Client: A phenylalanine sits on a helix of the target, Nocardia nucleoid-associated protein YbaB, in a site that also takes in the edge of a strand. I have a 64-residue minibinder for that site.

The target: MVTHDARDDANEGEPMANMPDISGVSVMDELVARTERQLERMRDLGDRMAGVRARETSPDGAVTVEVDGNGALLDLVFSPLVNRLTPAEFEQVVVSTARSAAARAFAQRGDLIAAFNEDNGAGTREIH

The starting binder: PPDLRLRLSQIVKVEASPVEDTDDPNLARITVTHRMDDGTEETVTQVFRRENAEGAMKYLPALL

How do they meet?

Consultant: That residue is target Phe90, and the binder's helix lies against it. The binder's first strand pairs with the target backbone from Leu74 to Phe78, while its fourth strand reaches target Val82 and Asn83. Every structure and binding outcome here comes from computation, not measurement.

Client: Binder Gly55, in the helix, only grazes target Phe90. Does Gly55 to Arg bring about stronger binding than the start?

Consultant: Yes, stronger binding is predicted. The arginine rests against target Pro87 and Phe90, hydrogen-bonds to the Pro87 backbone and forms a salt bridge with Glu91, which binder Tyr59 now touches too. Its long stem probably covers surface that glycine leaves bare, while its tip meets an opposite charge. This mutant becomes the working design.

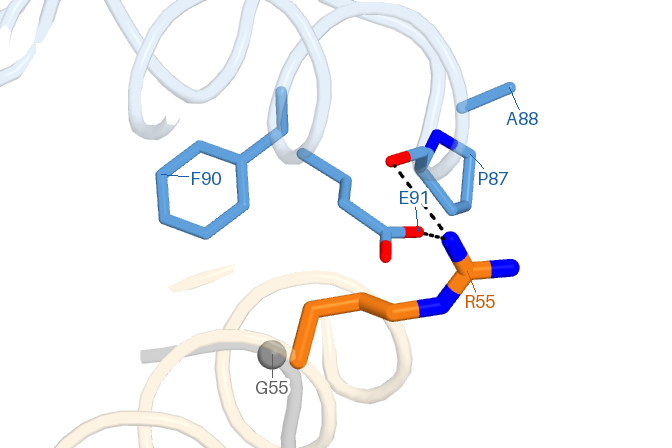
Gly55 to Arg beside target Pro87, Phe90 and Glu91, with the old residue gray, the new one orange and target residues blue. Throughout, dashed lines are the polar contacts of just the one model drawn; the description keeps to bonds found in a majority of the models.

Client: Binder Asp3, in a loop, touches target Val77 and Ser79. Binder Leu6, on the first strand, pairs backbones with target Leu76 and lies against Leu76 and Phe78. Does a mutant with Asp3 to Asn and Leu6 to Glu bind less well than the working design?

Consultant: Yes, far less well in the prediction, with no reliable bound arrangement. A charge against those nonpolar side chains is a plausible cause, though the swaps cannot be separated.

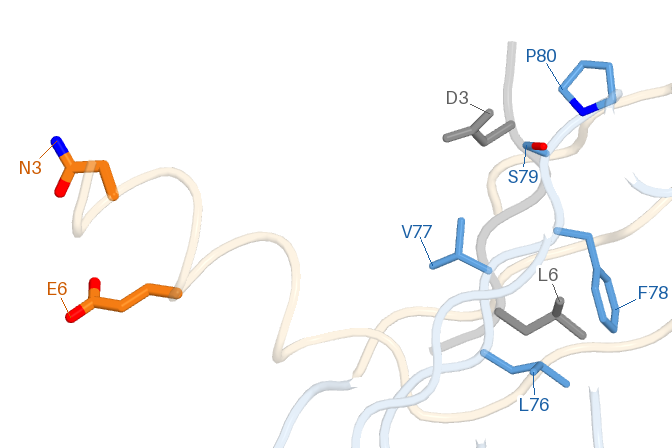
Asp3 to Asn and Leu6 to Glu, laid onto the earlier pose, along target Leu76 through Pro80.

Client: Binder Arg49, on the fourth strand, touches target Asn83 and hydrogen-bonds to it through its own backbone, while its side chain bonds to the backbone of target Leu85. Which binds more strongly, Arg49 to Thr or the working design?

Consultant: Neither; they look equivalent as modelled. Threonine loses the Leu85 bond but keeps the Asn83 contacts, suggesting that the longer reach is dispensable. Arginine stays.

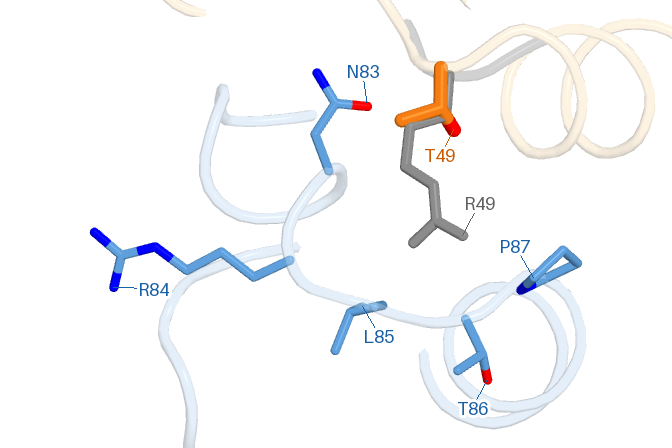
Arg49 to Thr beside target Asn83 through Pro87.

Client: Binder Asn52, in the helix, hydrogen-bonds to the backbones of target Val82 and Leu85 and touches Phe90. Tell me what Asn52 to Arg, together with Arg49 to Thr, does to affinity.

Consultant: It lowers predicted affinity sharply, and no dependable complex emerges. Since Thr49 alone is tolerated, suspicion falls on Arg52, which may be too long and charged for that space.

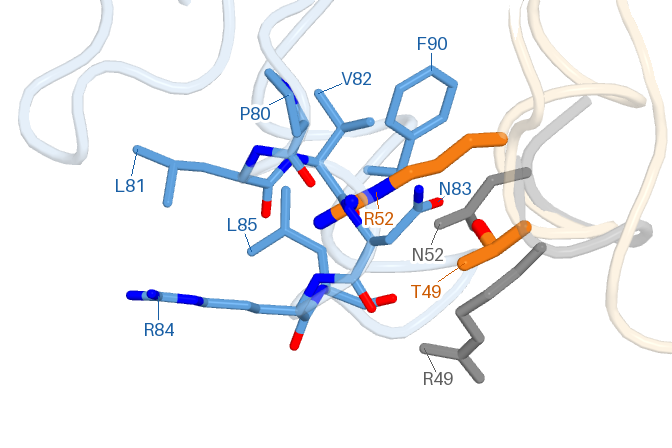
Asn52 to Arg and Arg49 to Thr, laid onto the earlier pose, near target Val82, Asn83, Leu85 and Phe90.

Client: Does Arg49 to Ser, at the binder's contact with target Asn83 and Leu85, strengthen binding?

Consultant: No, predicted binding weakens. Serine makes a side-chain hydrogen bond to Asn83, but the bond from its backbone, the packing and the Leu85 link are gone. Binder Gln46 also loses its bond to the target Phe78 backbone, so the fourth strand may sit less snugly.

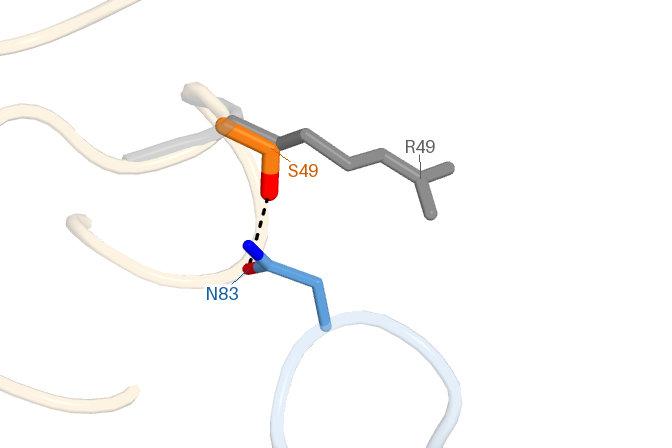
Arg49 to Ser beside target Asn83, with the old binder laid onto the new pose.

Client: Back to binder Asp3, against target Val77 and Ser79. Does the Asp3 to Tyr mutant bind less well?

Consultant: Yes, it is predicted to bind less well. Tyrosine touches the same residues, and binder Gln46 shifts its hydrogen bond from the backbone of target Phe78 to that of Ser79. The ring finds no new partner, but the contacts do not clearly explain the loss.

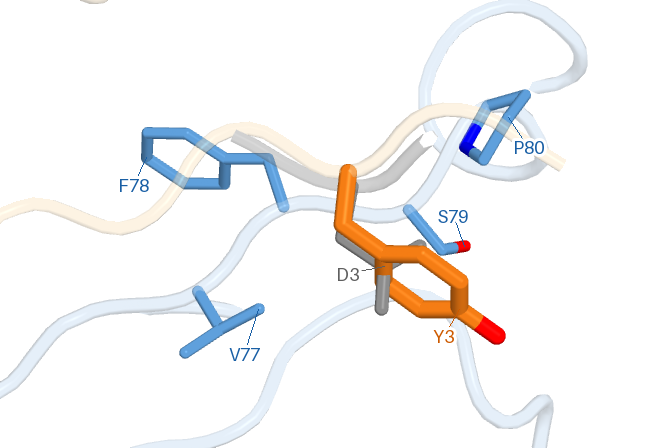
Asp3 to Tyr beside target Val77 through Pro80.

Client: Binder Ala56, in the helix, sits against target Phe90. How does Ala56 to Gly rank against the working design?

Consultant: The working design is predicted to bind far more strongly, and the mutant cannot be placed with confidence. Glycine removes the methyl group facing the ring and tends to destabilize helices; either effect could be responsible.

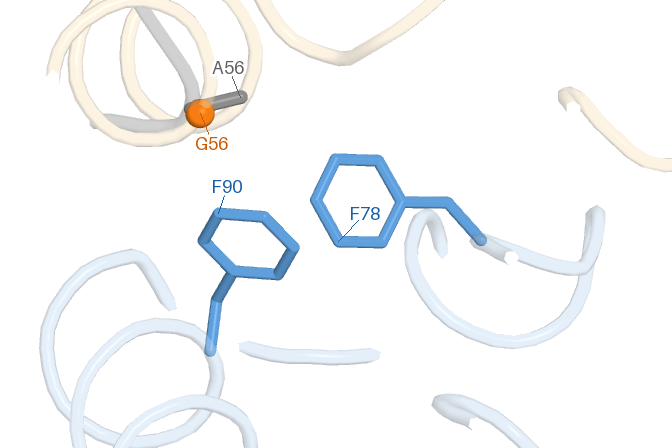
Ala56 to Gly beside target Phe78 and Phe90.

Client: Binder Leu6 lies against target Leu76 and Phe78. What does Leu6 to Val do to affinity?

Consultant: It leaves computed affinity about unchanged. Valine gives up the side-chain packing but preserves the backbone pairing with Leu76. That pairing may matter more, or valine's preference for strands may compensate. Leucine stays.

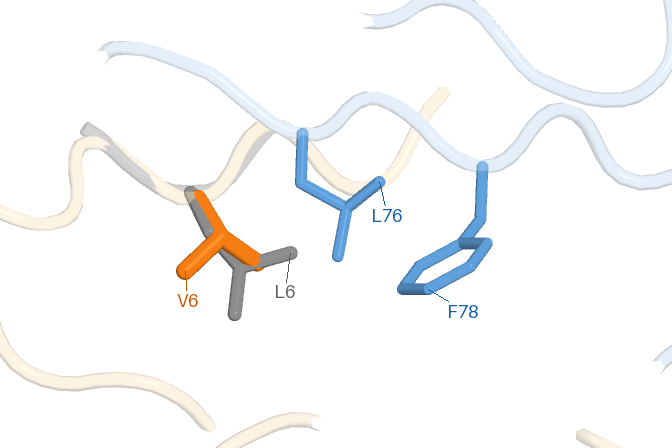
Leu6 to Val beside target Leu76 and Phe78.

Client: Binder Gln46, on the fourth strand, bonds to the target Phe78 backbone, and binder Asn52 meets target Val82, Leu85 and Phe90. Does Gln46 to Arg with Asn52 to Gly give stronger binding?

Consultant: No, predicted binding weakens greatly, leaving no trustworthy picture of the complex. Both swaps replace side chains that bond to the target backbone, and glycine may also loosen the helix. Neither can be blamed alone.

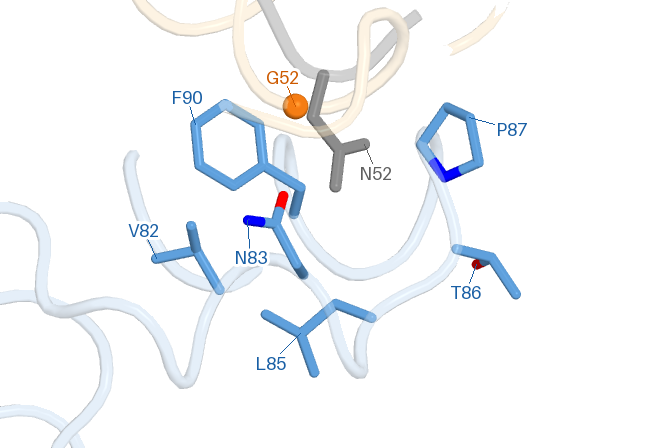
Asn52 to Gly, laid onto the earlier pose, near target Val82, Leu85 and Phe90.

Client: Binder Leu60, in the helix, just brushes target Leu76. Does the Leu60 to Ile mutant bind less well?

Consultant: No, it is predicted to bind better. Isoleucine makes only glancing contact, now with target Phe78, so the contacts do not explain the gain. Its branched shape might subtly change how the helix sits. Ile60 joins binder Arg55 in the working design.

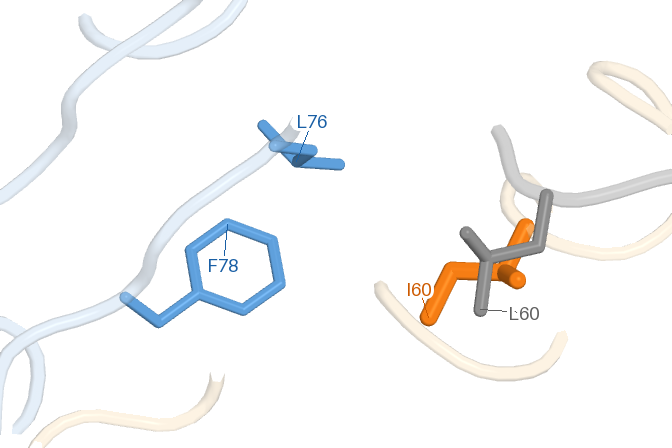
Leu60 to Ile beside target Leu76 and Phe78.

Client: Binder Arg49 still reaches target Asn83 and Leu85. Rank Arg49 to Thr against this updated working design.

Consultant: Their predicted binding is about equal. Threonine again holds Asn83 and releases Leu85, apparently at little cost. The swap is not carried forward.

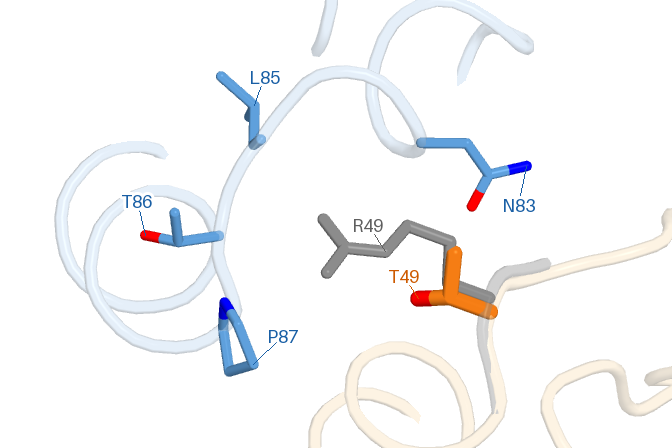
Arg49 to Thr near target Asn83, Leu85 and Pro87.

Client: Tell me what Ala56 to Trp, where the binder helix meets target Phe90, does to affinity.

Consultant: It lowers expected affinity greatly, with no convincing placement of the binder. The bulky rings probably cannot fit between the helices. With glycine also faring badly, this position seems to call for a side chain, but a small one.

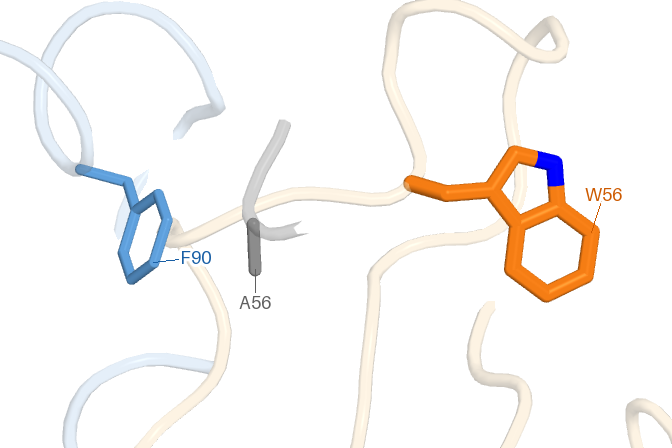
Ala56 to Trp, laid onto the earlier pose, beside target Phe90.

Client: Binder Arg5, on the first strand, forms a salt bridge with target Asp75, touches Val77 and lies near the target's own Arg55. Binder Phe48, on the fourth strand, rests on target Phe78 and Val82. Do Arg5 to Val and Phe48 to Trp together strengthen binding?

Consultant: No, modelled binding roughly matches the working design. Valine keeps the Val77 contact, shedding both the salt bridge and the like-charge encounter. Tryptophan keeps the old ring's partners and adds target Asn83 and Phe90, while binder Leu4 stops packing against target Phe78. Gains and losses may cancel, and neither swap is kept.

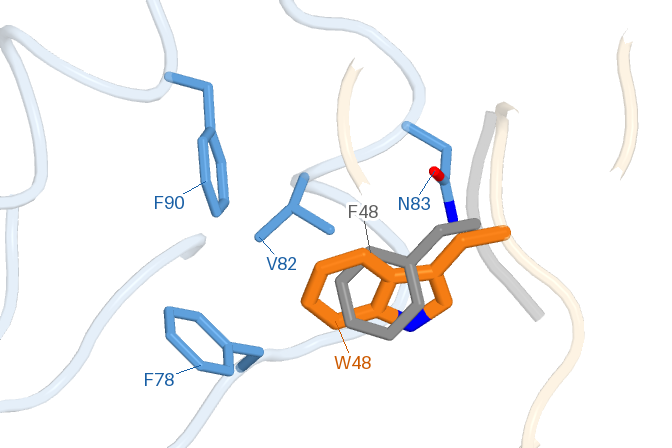
Phe48 to Trp among target Phe78, Val82, Asn83 and Phe90.

Client: Take binder Phe48 again, on target Phe78 and Val82, and its neighbor Arg49, at target Asn83 and Leu85. Does Phe48 to Glu with Arg49 to Met bind less well?

Consultant: Yes, far less well by prediction, and its position on the target is uncertain. Replacing an aromatic ring with a charge on a nonpolar patch is likely costly, although methionine's share is unknown.

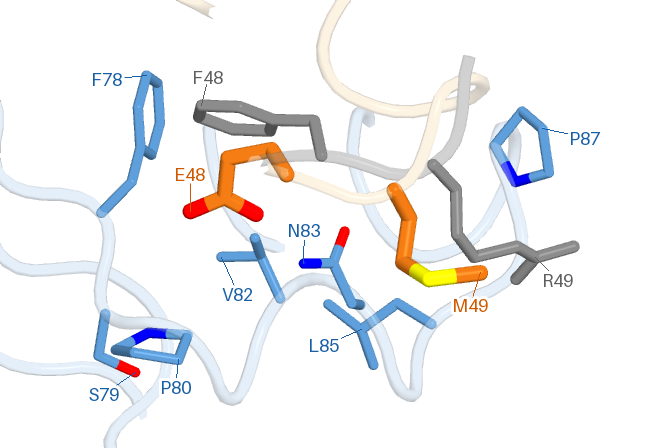
Phe48 to Glu and Arg49 to Met, laid onto the earlier pose, near target Phe78, Val82, Asn83 and Leu85.

Client: At that same contact with target Asn83 and Leu85, which binds more strongly, the Arg49 to His mutant or the working design?

Consultant: The working design, according to the prediction. Histidine keeps the Asn83 contacts and loses the Leu85 bond, just as the tolerated threonine does, so the contacts leave this drop unexplained.

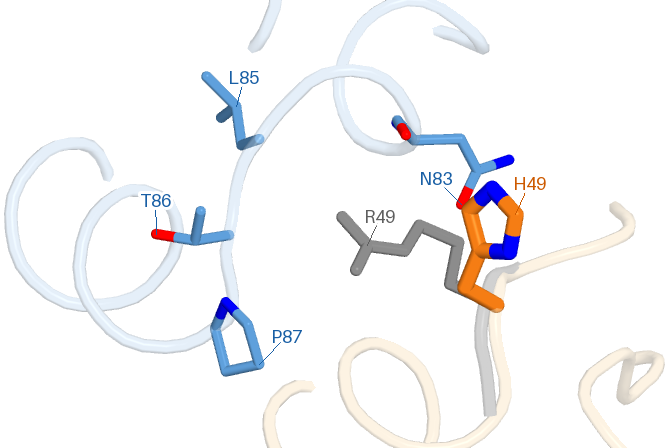
Arg49 to His near target Asn83, Leu85 and Pro87.

Client: Binder Arg7, on the first strand, only skims target Leu74 and Asp75. What does Arg7 to Asp do to affinity when paired with Arg49 to Thr at the Asn83 contact?

Consultant: It lowers predicted affinity a great deal. Asp7 has no lasting contact with the target, Thr49 holds Asn83 as before, and binder Arg5 is no longer close to target Arg55. Because Thr49 alone is neutral, Asp7 is the likely cause, perhaps through repulsion from target Asp75 or because aspartate suits strands poorly.

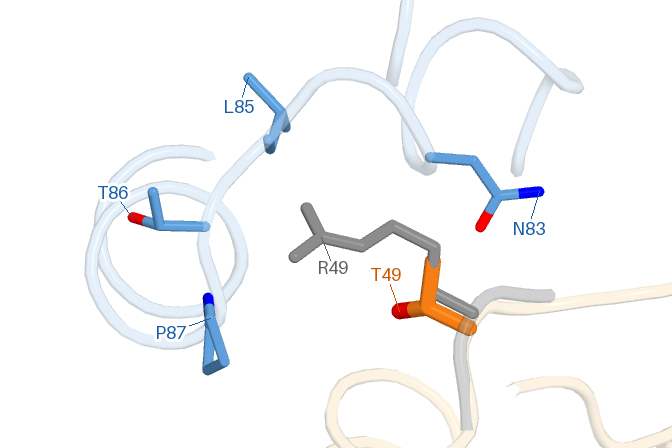
Arg49 to Thr beside target Asn83, Leu85, Thr86 and Pro87.

Client: Binder Leu8, in a loop, touches target Leu73 and Leu74 and pairs backbones with Leu74. Does Leu8 to Arg bring stronger binding?

Consultant: No, computed binding is about the same. Arginine keeps the Leu74 contacts and hydrogen-bonds to the Leu73 backbone. Elsewhere, binder Ala56 gains contact with target Phe78, binder Lys58 forms a salt bridge with target Glu91, and binder Gln46 moves its bond from target Phe78 to Ser79. The preserved backbone pairing may explain the tolerance. Leucine stays.

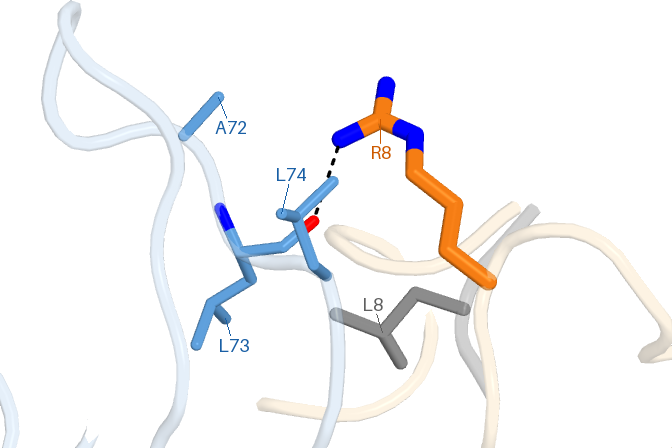
Leu8 to Arg beside target Ala72, Leu73 and Leu74.

Client: In the binder helix, Asn52 bonds to the backbones of target Val82 and Leu85 and touches Phe90, while Tyr59 touches and hydrogen-bonds to target Glu91. Does a mutant with Asn52 to Ile and Tyr59 to Ile bind less well?

Consultant: No, it is predicted to bind better. Those hydrogen bonds vanish, but Ile52 nestles against Val82 and Phe90, and Ile59 against Phe90 and Glu91. Binder Arg49 gains a bond to the target Asn83 backbone. Meanwhile binder Val47 loses its bond to Asn83, and target Phe78 loses its bond from binder Gln46 and its packing with binder Leu4. A more nonpolar surround for Phe90 probably outweighs these losses, though neither swap can take the credit alone. Both enter the working design.

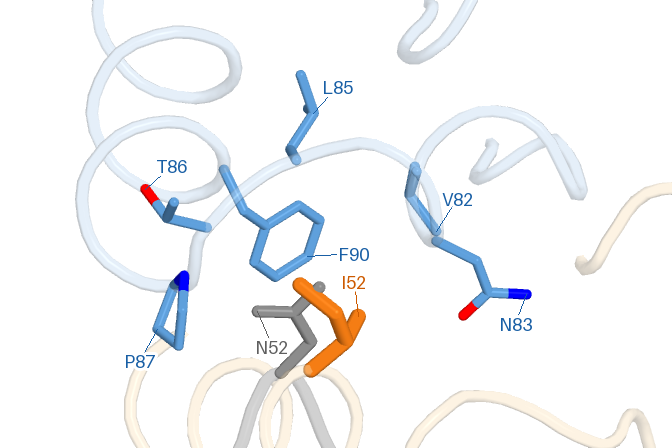
Asn52 to Ile near target Val82, Leu85 and Phe90.

Client: Binder Arg49 now bonds to the backbones of target Asn83 and Leu85, alongside its other Asn83 contacts. Rank Arg49 to Ser against this working design.

Consultant: They look equivalent in the prediction. Serine retains only the bond from its own backbone to Asn83, and binder Phe48 now touches Asn83 too. The earlier serine mutant lacks that backbone bond, which may explain the difference, or the isoleucines may make this position less important. Arginine stays.

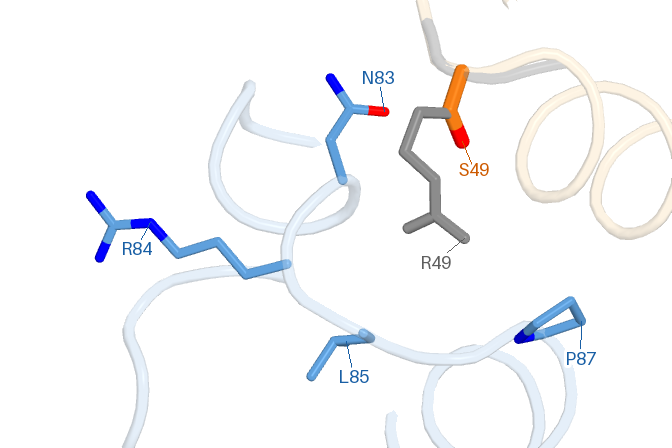
Arg49 to Ser near target Asn83, Arg84, Leu85 and Pro87.

Client: Which design ranks highest overall?

Consultant: The one carrying Asn52 to Ile, Gly55 to Arg, Tyr59 to Ile and Leu60 to Ile. It is predicted to bind far better than the start, with a confidently modelled interface.

Its sequence: PPDLRLRLSQIVKVEASPVEDTDDPNLARITVTHRMDDGTEETVTQVFRREIAERAMKIIPALL

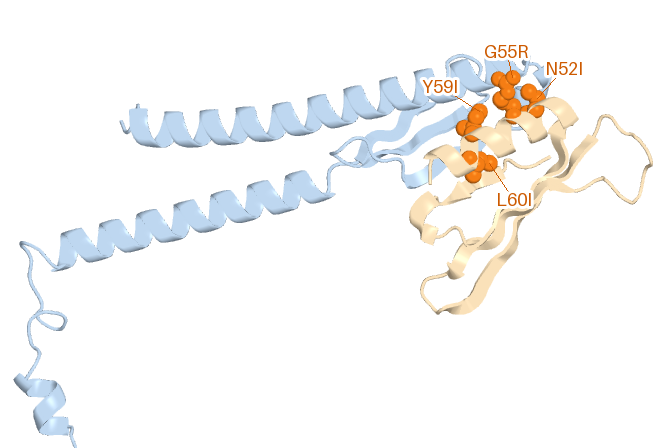
The whole final complex, with the target pale blue, the binder pale orange and side chains that differ from the start as orange spheres.

Client: So what does this target want from a binder?

Consultant: The predictions favor a helix that surrounds target Phe90 with nonpolar surface. That means isoleucines at binder positions 52 and 59, taken as a pair, a small alanine at 56, and an arginine at 55 that covers target Pro87 and Phe90 while pairing with Glu91. They also prefer isoleucine to leucine at 60, for unclear reasons.

Along the strands, they favor backbone pairing from binder positions 4, 6 and 8 to target Phe78, Leu76 and Leu74, with some side-chain freedom at 6 and 8. An aromatic ring at binder 48 suits target Phe78 and Val82. At binder 49, arginine or threonine suits target Asn83, while serine depends on its surroundings.

They disfavor glycine or tryptophan at 56, histidine at 49 and tyrosine at 3. Less directly, from paired swaps, they also argue against arginine or glycine at 52 and acidic side chains at 6, 7 and 48.